Reshaping a nanobody against a Bacillales monooxygenase

A helix-borne phenylalanine is the only aromatic residue at this site on a monooxygenase from Bacillales. Around it lie other helical residues, a loop and a strand with nonpolar side chains. The binder is a nanobody of 124 residues. All structures and binding effects described here are predicted by computation, not measured in a laboratory.

Target sequence: MIITHAELQVNPAKEEEFLAEIRTLIAASKQEEGNVDYSLKRDVENPNHFTMIEMWKDMDAVQSHNNSEHFKAFGAKAQAFLAGPLAVRMFEGQELKLS

Starting nanobody: DVQLVESGGGLVQPGGSLRLSCAASGRTSRIDSMGWFRQAPGKEREFIGAILLLPGLTYYAVSEKGRFTISRDNSKNTLYLQMNSLRPEDTAVYYCAASRDGKLSDDADDYDYWGQGTLVTVSS

The predicted pose of the binder on its target:
């Protein structure tokens, strides 16, 4: 399983537009074969900071997502919403079973 | 252990176009992002734009206003900078940079590897 944290610093003046576009991205990404989860989280201590938490079956699924039209469409607009650098962290692992 | 070599600089007329290349060699699997900077004589180094190689997202300096485009040829480990509608104030040494961190950053201090630069002169 591949886990992605995409950290976004959003311009507060653009937040409504950002949320509208990201909802479209989330909905389309959840329809992709190989997607396990795709959800946006807000940092409560710094409310302009968001993290997209993505879970993918494997790197082929990640590659398919990165080449998708819905991801490219969001990517073309993303800079208009951002107030600072974008950061991406990727992990490989397995979900642990908790009793 | 990563080497970056810029090419494609030269003399161009105002309003013209130029395409710069940056060839990456060595341990390129360690590179997560690449960017373009420039430095005009007597000025500080200026961010132009960057690409996060996976997933291919780009970020540009606000001042460029769509005149410059970053692209990449994964099969050749080559980053490109397409510059259109060039002006005399675009005259500078253009630098390619690479980072091992998964950051799409406008801060030169976030980049680990630098090329030697290629000179672009925009003059009538």
């Amino acid at each position: 399983m591949i886990i992605t944290h995409a950290e976004l610093q959003v311009n507060p003046a653009k937040e409504e537009e950002f949320l509208a576009e990201i909802r479209t991205l989330i909905a389309a990404s959840k329809q992709e074969e190989g997607n396990v989860d795709y959800s946006l989280k807000r940092d409560v201590e710094n409310p302009n900071h968001f993290t997209m938490i993505e879970m993918w079956k494997d790197m082929d699924a990640v590659q398919s997502h990165n080449n998708s039209e819905h991801f490219k469409a969001f990517g073309a607009k993303a800079q208009a919403f951002l107030a600072g650098p974008l950061a991406v962290r990727m992990f490989e692992g397995q979900e642990l079973k908790l009793s | 252990d990563v080497q970056l070599v810029e090419s494609g600089g030269g003399l161009v007329q105002p309003g013209g176009s130029l395409r710069l290349s940056c060839a990456a060699s060595g341990r390129t699997s360690r590179i997560d992002s690449m960017g373009w900077f420039r430095q005009a004589p007597g000025k500080e180094r200026e961010f132009i734009g960057a690409i996060l190689l996976l997933p291919g997202l780009t970020y540009y300096a606000v001042s460029e206003k769509g005149r410059f485009t970053i692209s990449r040829d994964n099969s050749k480990n080559t980053l490109y900078l397409q510059m259109n509608s060039l002006r005399p104030e675009d005259t500078a040494v253009y630098y390619c940079a690479a980072s091992r961190d998964g950051k799409l950053s406008d801060d030169a201090d976030d980049y680990d590897y630098w090329g030697q630069g290629t000179l672009v002169t925009v003059s009538s």

Residues are numbered sequentially along each chain, not by an antibody scheme. Each mutant is made from the best design so far, called the reference, and compared with it. The first reference is the starting nanobody, which cannot be placed on the target with confidence.

1. Q: Is complex formation favoured or disfavoured by K103D? A: Disfavoured, according to the prediction. The replacement turns a positive charge negative in the binder's CDR3 loop. Neither version has a reliable placement, so no contact explains the result.

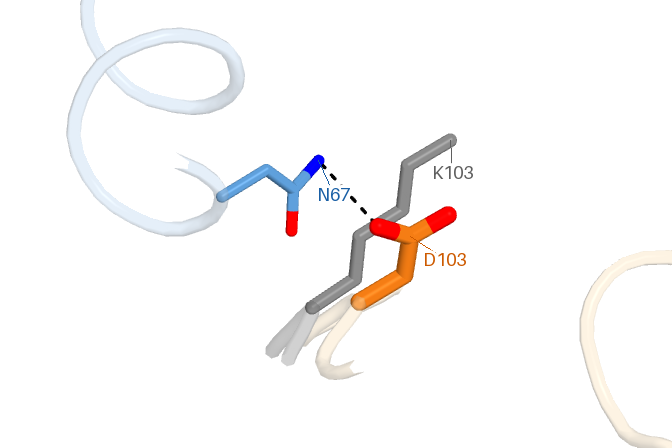
K103D near target Asn67, with the old binder laid onto the new pose, the old side chain gray, the new one orange and the target blue. Each close-up shows one of several predicted models, with close polar atoms joined by dashes; some don't hold up in repeat predictions, and the text doesn't count them.

2. Q: Is Y59M predicted to improve on the reference? A: No, it is a step backward. Flexible methionine replaces an aromatic ring in the binder's CDR2 loop. The ring may be useful, but the binding geometry is uncertain before and after.

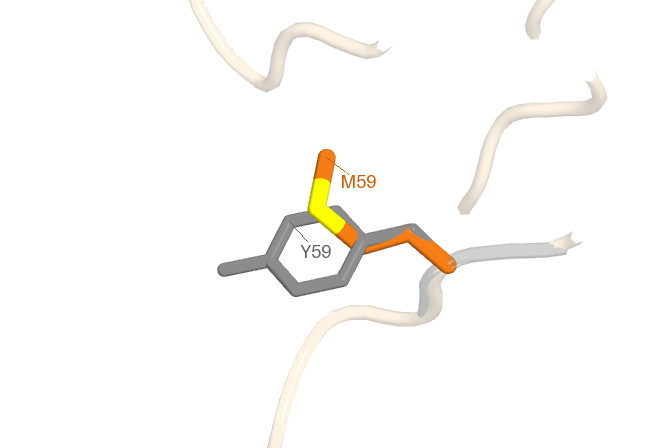
Y59M, with the old binder laid onto the new pose and no target residue close enough to draw.

3. Q: If I introduce G102T, does predicted binding go down? A: Yes, it drops. Threonine puts a branched side chain where CDR3 had a glycine. That could crowd or stiffen the loop, though there is no dependable pose to confirm it.

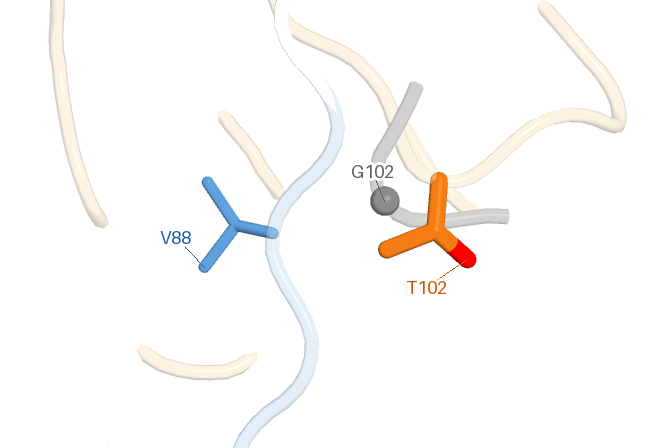
G102T beside target Val88.

4. Q: Should L57V be avoided? A: Yes, computed binding drops. Valine keeps this CDR2 position nonpolar but shortens its reach. The placement remains unsettled, so no particular lost contact can be blamed.

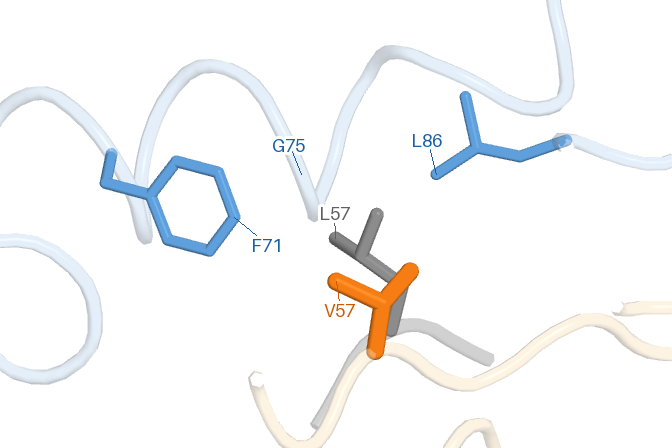
L57V with target Phe71, Gly75 and Leu86.

5. Q: If the binder carried L57W, would binding get stronger? A: No, it is predicted to weaken, again without a trustworthy pose. Since smaller valine and larger tryptophan both lose, leucine may be about the size this position needs.

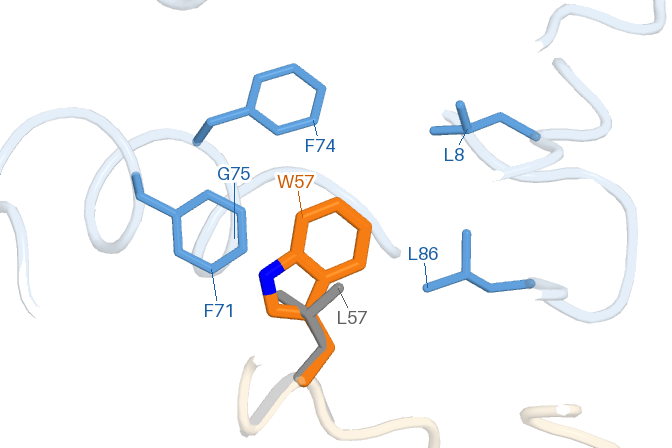
L57W among target Leu8, Phe71, Phe74, Gly75 and Leu86.

6. Q: Does P55Q favour or disfavour complex formation? A: It strongly favours it in the prediction. The nanobody now takes a well-defined position, with Gln55 of CDR2 resting against target Phe71. Glutamine offers a longer side chain to lay against the ring and releases proline's backbone constraint, and either could help. This mutant becomes the reference.

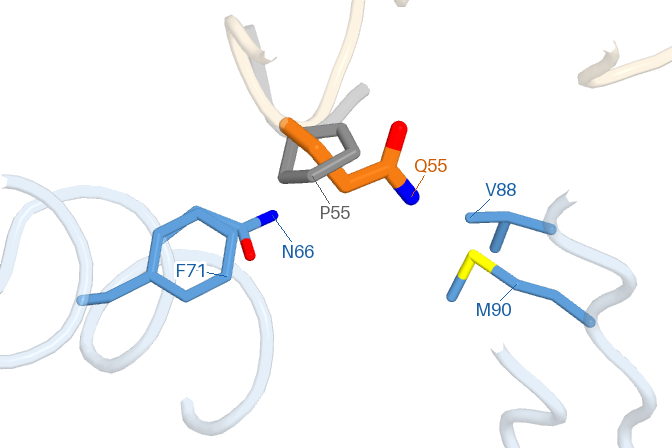
P55Q with target Asn66, Phe71, Val88 and Met90.

7. Q: Would you expect D106Y to improve on the reference? A: No, it is a large predicted step backward. Asp106 in CDR3 only grazes target Pro85, yet with tyrosine the placement becomes uncertain. So faint a contact does not explain the loss; added bulk or the missing charge may disturb the loop.

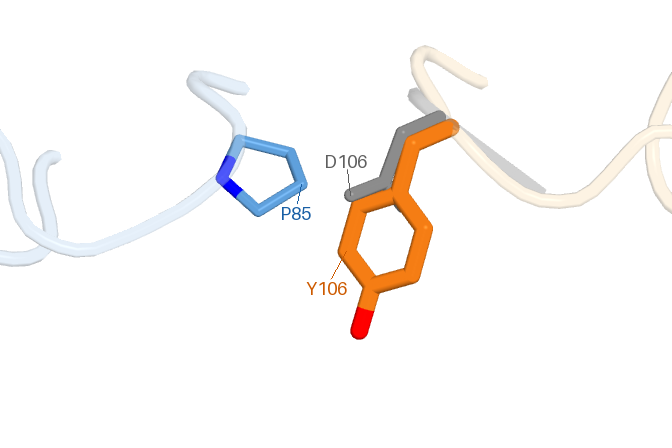
D106Y near target Pro85, with the mutant laid onto the earlier pose.

8. Q: So if I introduce Y59D, does binding go down? A: Yes, modelled binding drops sharply. Binder Tyr59 lies against target Gln79, Gly84 and Pro85, whereas the aspartate mutant finds no reliable pose. A short, charged side chain probably cannot cover the glycine and proline surface as a broad ring does.

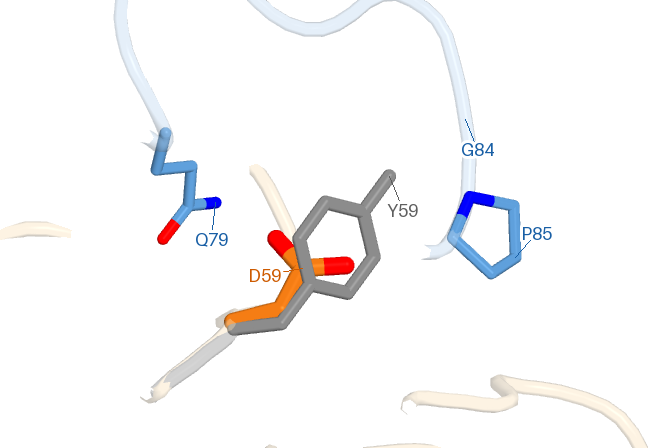
Y59D with target Gln79, Gly84 and Pro85, the mutant laid onto the earlier pose.

9. Q: Should the combination of Q55H and Y59N be avoided? A: Yes, predicted binding falls steeply. In the reference, Gln55 meets target Phe71, and Tyr59 covers target Gln79, Gly84 and Pro85. With both CDR2 residues replaced, the pose is no longer dependable, and their shares of the loss cannot be separated.

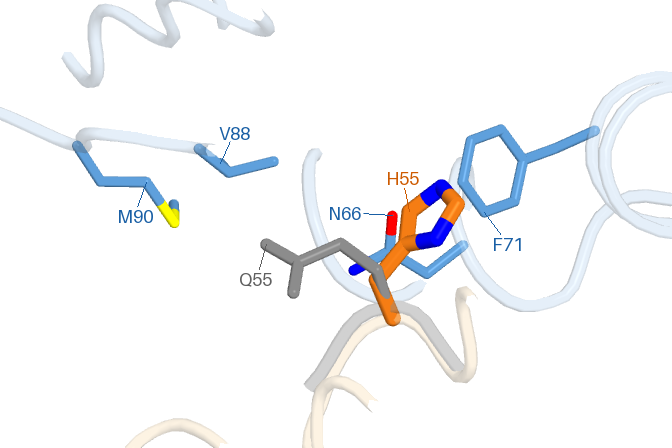
Q55H with target Asn66, Phe71, Val88 and Met90, the mutant laid onto the earlier pose.

10. Q: If the binder carried L104T, would it bind more strongly? A: Yes, it is predicted to. Leu104 in CDR3 leans on target Leu86, and their backbones share a hydrogen bond. Threonine keeps that bond and trades the packing for a hydrogen bond from its hydroxyl to the Leu86 backbone, which plausibly anchors the loop better. Elsewhere, binder Gln55 gains target Val88, binder Tyr59 exchanges target Gln79 for Leu82, and binder Lys65 reaches Gln79. L104T is carried forward.

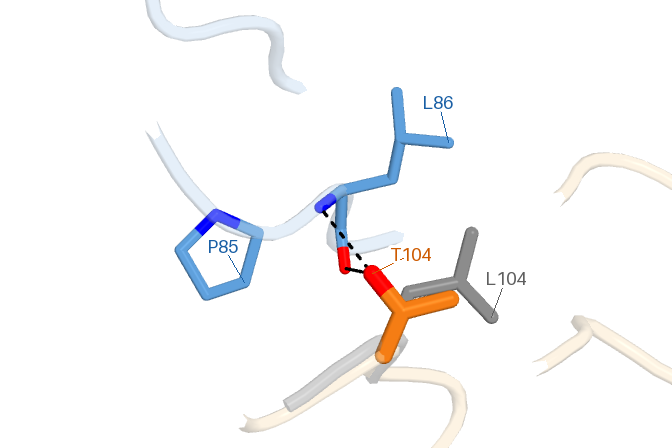
L104T beside target Pro85 and Leu86.

11. Q: Is complex formation favoured or disfavoured by Q55E with T104S? A: Disfavoured, as computed. Binder Glu55 still touches target Phe71 and Val88, and Ser104 keeps the hydrogen bonds to target Leu86. Binder Leu52 loses target Val88 and binder Lys65 loses target Gln79, while Asp106 settles against target Pro85. A charge beside nonpolar residues may be costly, as may losing threonine's methyl group, but neither is tested alone.

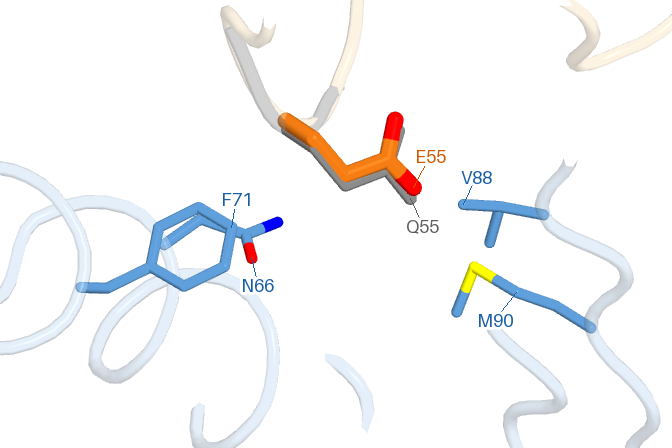
Q55E with target Asn66, Phe71, Val88 and Met90.

12. Q: Is T104F predicted to be an improvement on the reference? A: No, it is a major step backward. Phenylalanine presses against target Leu86 but loses both the side-chain and the backbone hydrogen bonding. Binder Lys103 also leaves target Pro85, and new contacts, such as binder Leu54 with target Met59, do not compensate. The ring may push the backbones out of alignment.

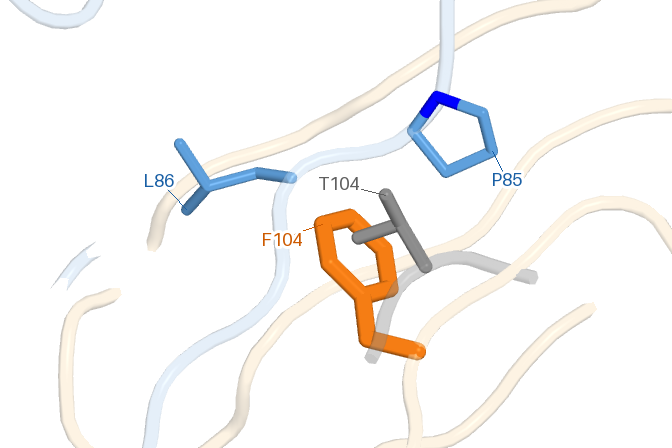
T104F beside target Pro85 and Leu86.

13. Q: If I introduce T104S and D106E together, does binding go down? A: Yes, predicted binding drops a long way. Ser104 still hydrogen-bonds to the backbone of target Leu86, but the bond between their backbones is gone. The longer Glu106 makes fuller contact with target Pro85, which binder Lys103 loses. Disrupted backbone pairing is a plausible cause, though serine preserves that pairing in mutant 11 and cannot simply be blamed.

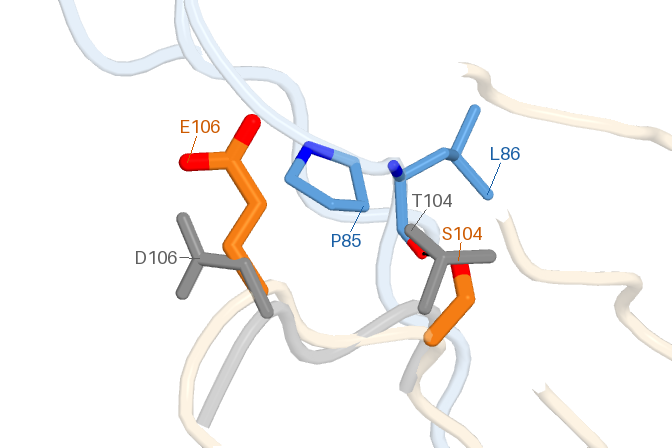
T104S and D106E with target Pro85 and Leu86.

14. Q: Should T58I with G102A be avoided? A: No, the pair boosts predicted binding. Ala102 in CDR3 keeps glycine's backbone hydrogen bond with target Val88 and adds nonpolar contact with that residue. In CDR2, Thr58 merely brushes target Gln79, Leu82 and Leu86, and Ile58 brushes only Gln79 and Leu86. The alanine methyl is the more visible explanation, but neither replacement is isolated. Both enter the reference, although binder Lys65 and Lys103 lose touch with target Gln79 and Pro85, respectively.

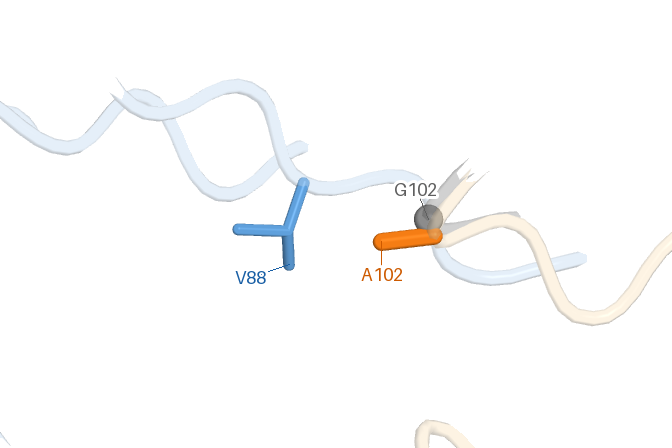
G102A beside target Val88.

15. Q: If the binder carried L52P, would binding get stronger? A: No, it is expected to weaken greatly. Leu52 in CDR2 has only glancing contact with target Leu86 and Val88, yet proline leaves the placement unresolved. Proline restricts the backbone and lacks an amide hydrogen, so it may distort the loop that presents the neighbouring contact residues.

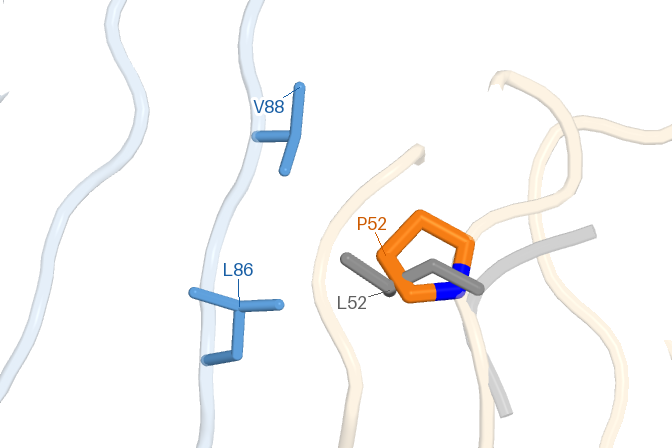
L52P near target Leu86 and Val88.

16. Q: Do L54I and T104Y together favour or disfavour complex formation? A: They strongly disfavour it in the prediction. Like leucine, Ile54 in CDR2 touches target Met90 and hydrogen-bonds through its backbone to target Asn66. Tyr104 lies against target Pro85 and Leu86 and keeps the backbone pairing, but lacks threonine's side-chain bond. The result with T104F points to the aromatic replacement, although Ile54 may contribute.

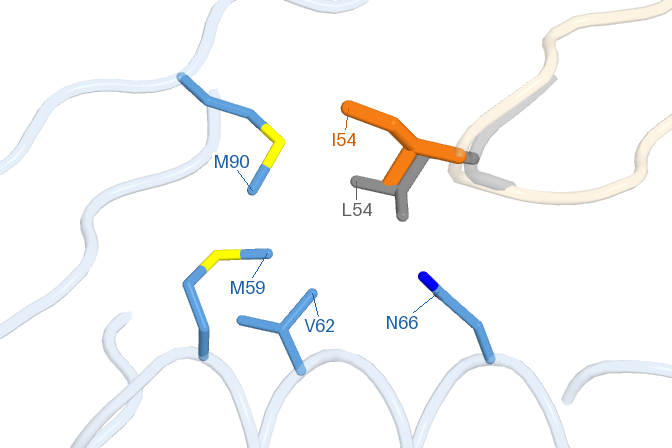
L54I with target Met59, Val62, Asn66 and Met90.

17. Q: Is the K103N mutant predicted to improve on the reference? A: No, the two are roughly equal. Either side chain in CDR3 rests against target Ala87, and binder Leu52 gains contact with target Leu86 to no evident benefit. The positive charge seems dispensable, but the reference keeps Lys103.

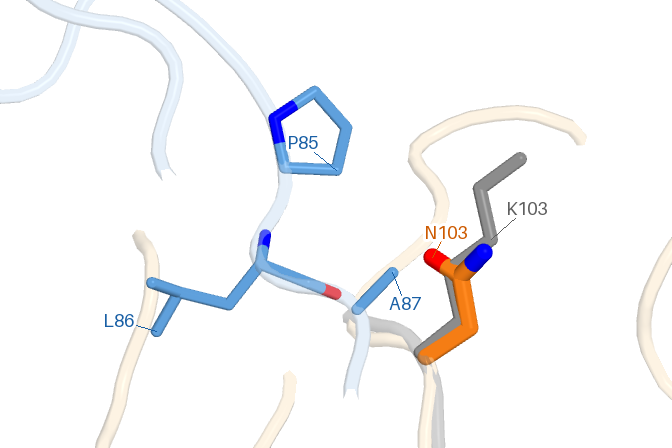
K103N with target Pro85, Leu86 and Ala87.

18. Q: Should L52F with L54S be avoided? A: Yes, computed binding drops heavily. In the reference, Leu52 skims target Leu86 and Val88, while Leu54 contacts target Met90 and bonds to Asn66. The mutant cannot be placed reliably. Phenylalanine may crowd CDR2, and serine may give up nonpolar contact with Met90, but the effects cannot be told apart.

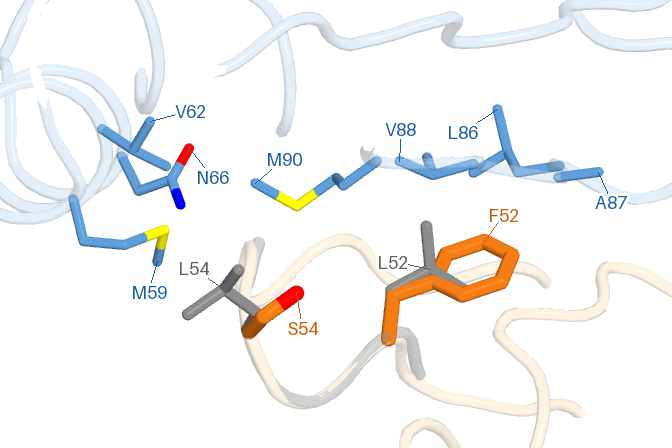
L52F and L54S near target Asn66, Leu86, Val88 and Met90, with the mutant laid onto the earlier pose.

The best design overall is mutant 14, which carries P55Q, T58I, G102A and L104T. It is predicted to bind far better than the starting nanobody, and its interface is modelled with confidence.

Final sequence: DVQLVESGGGLVQPGGSLRLSCAASGRTSRIDSMGWFRQAPGKEREFIGAILLLQGLIYYAVSEKGRFTISRDNSKNTLYLQMNSLRPEDTAVYYCAASRDAKTSDDADDYDYWGQGTLVTVSS

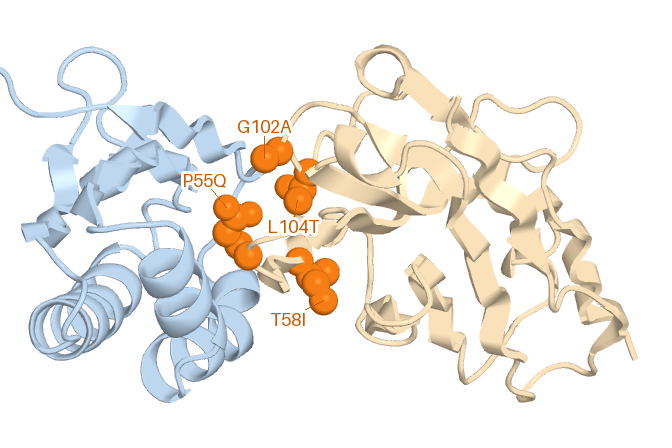
The whole final complex, with the target pale blue, the binder pale orange and the side chains that differ from the start as orange spheres.

For this target, the predictions favour a CDR3 whose backbone pairs with target Leu86 and Val88, using compact side chains. Threonine does best at binder position 104, where its hydroxyl adds a hydrogen bond. Alanine at 102, introduced alongside Ile58, fits against target Val88. Position 103, against target Ala87, accepts lysine or asparagine.

They also favour a CDR2 that covers the nonpolar surface nearby: Leu54 on target Met90, neutral Gln55 on target Phe71 and Val88, medium-sized Leu57 on target Phe71 and Leu86, and aromatic Tyr59 across target Leu82, Gly84 and Pro85. The backbones of binder Leu54 and framework Tyr60 add hydrogen bonds to target Asn66 and Gln79, respectively.

On the binder, the predictions argue against proline at 52 or 55, aromatic rings at 104 or 106, and removing the ring at 59. With less structural support, they also discourage valine or tryptophan at 57, threonine at 102 and aspartate at 103.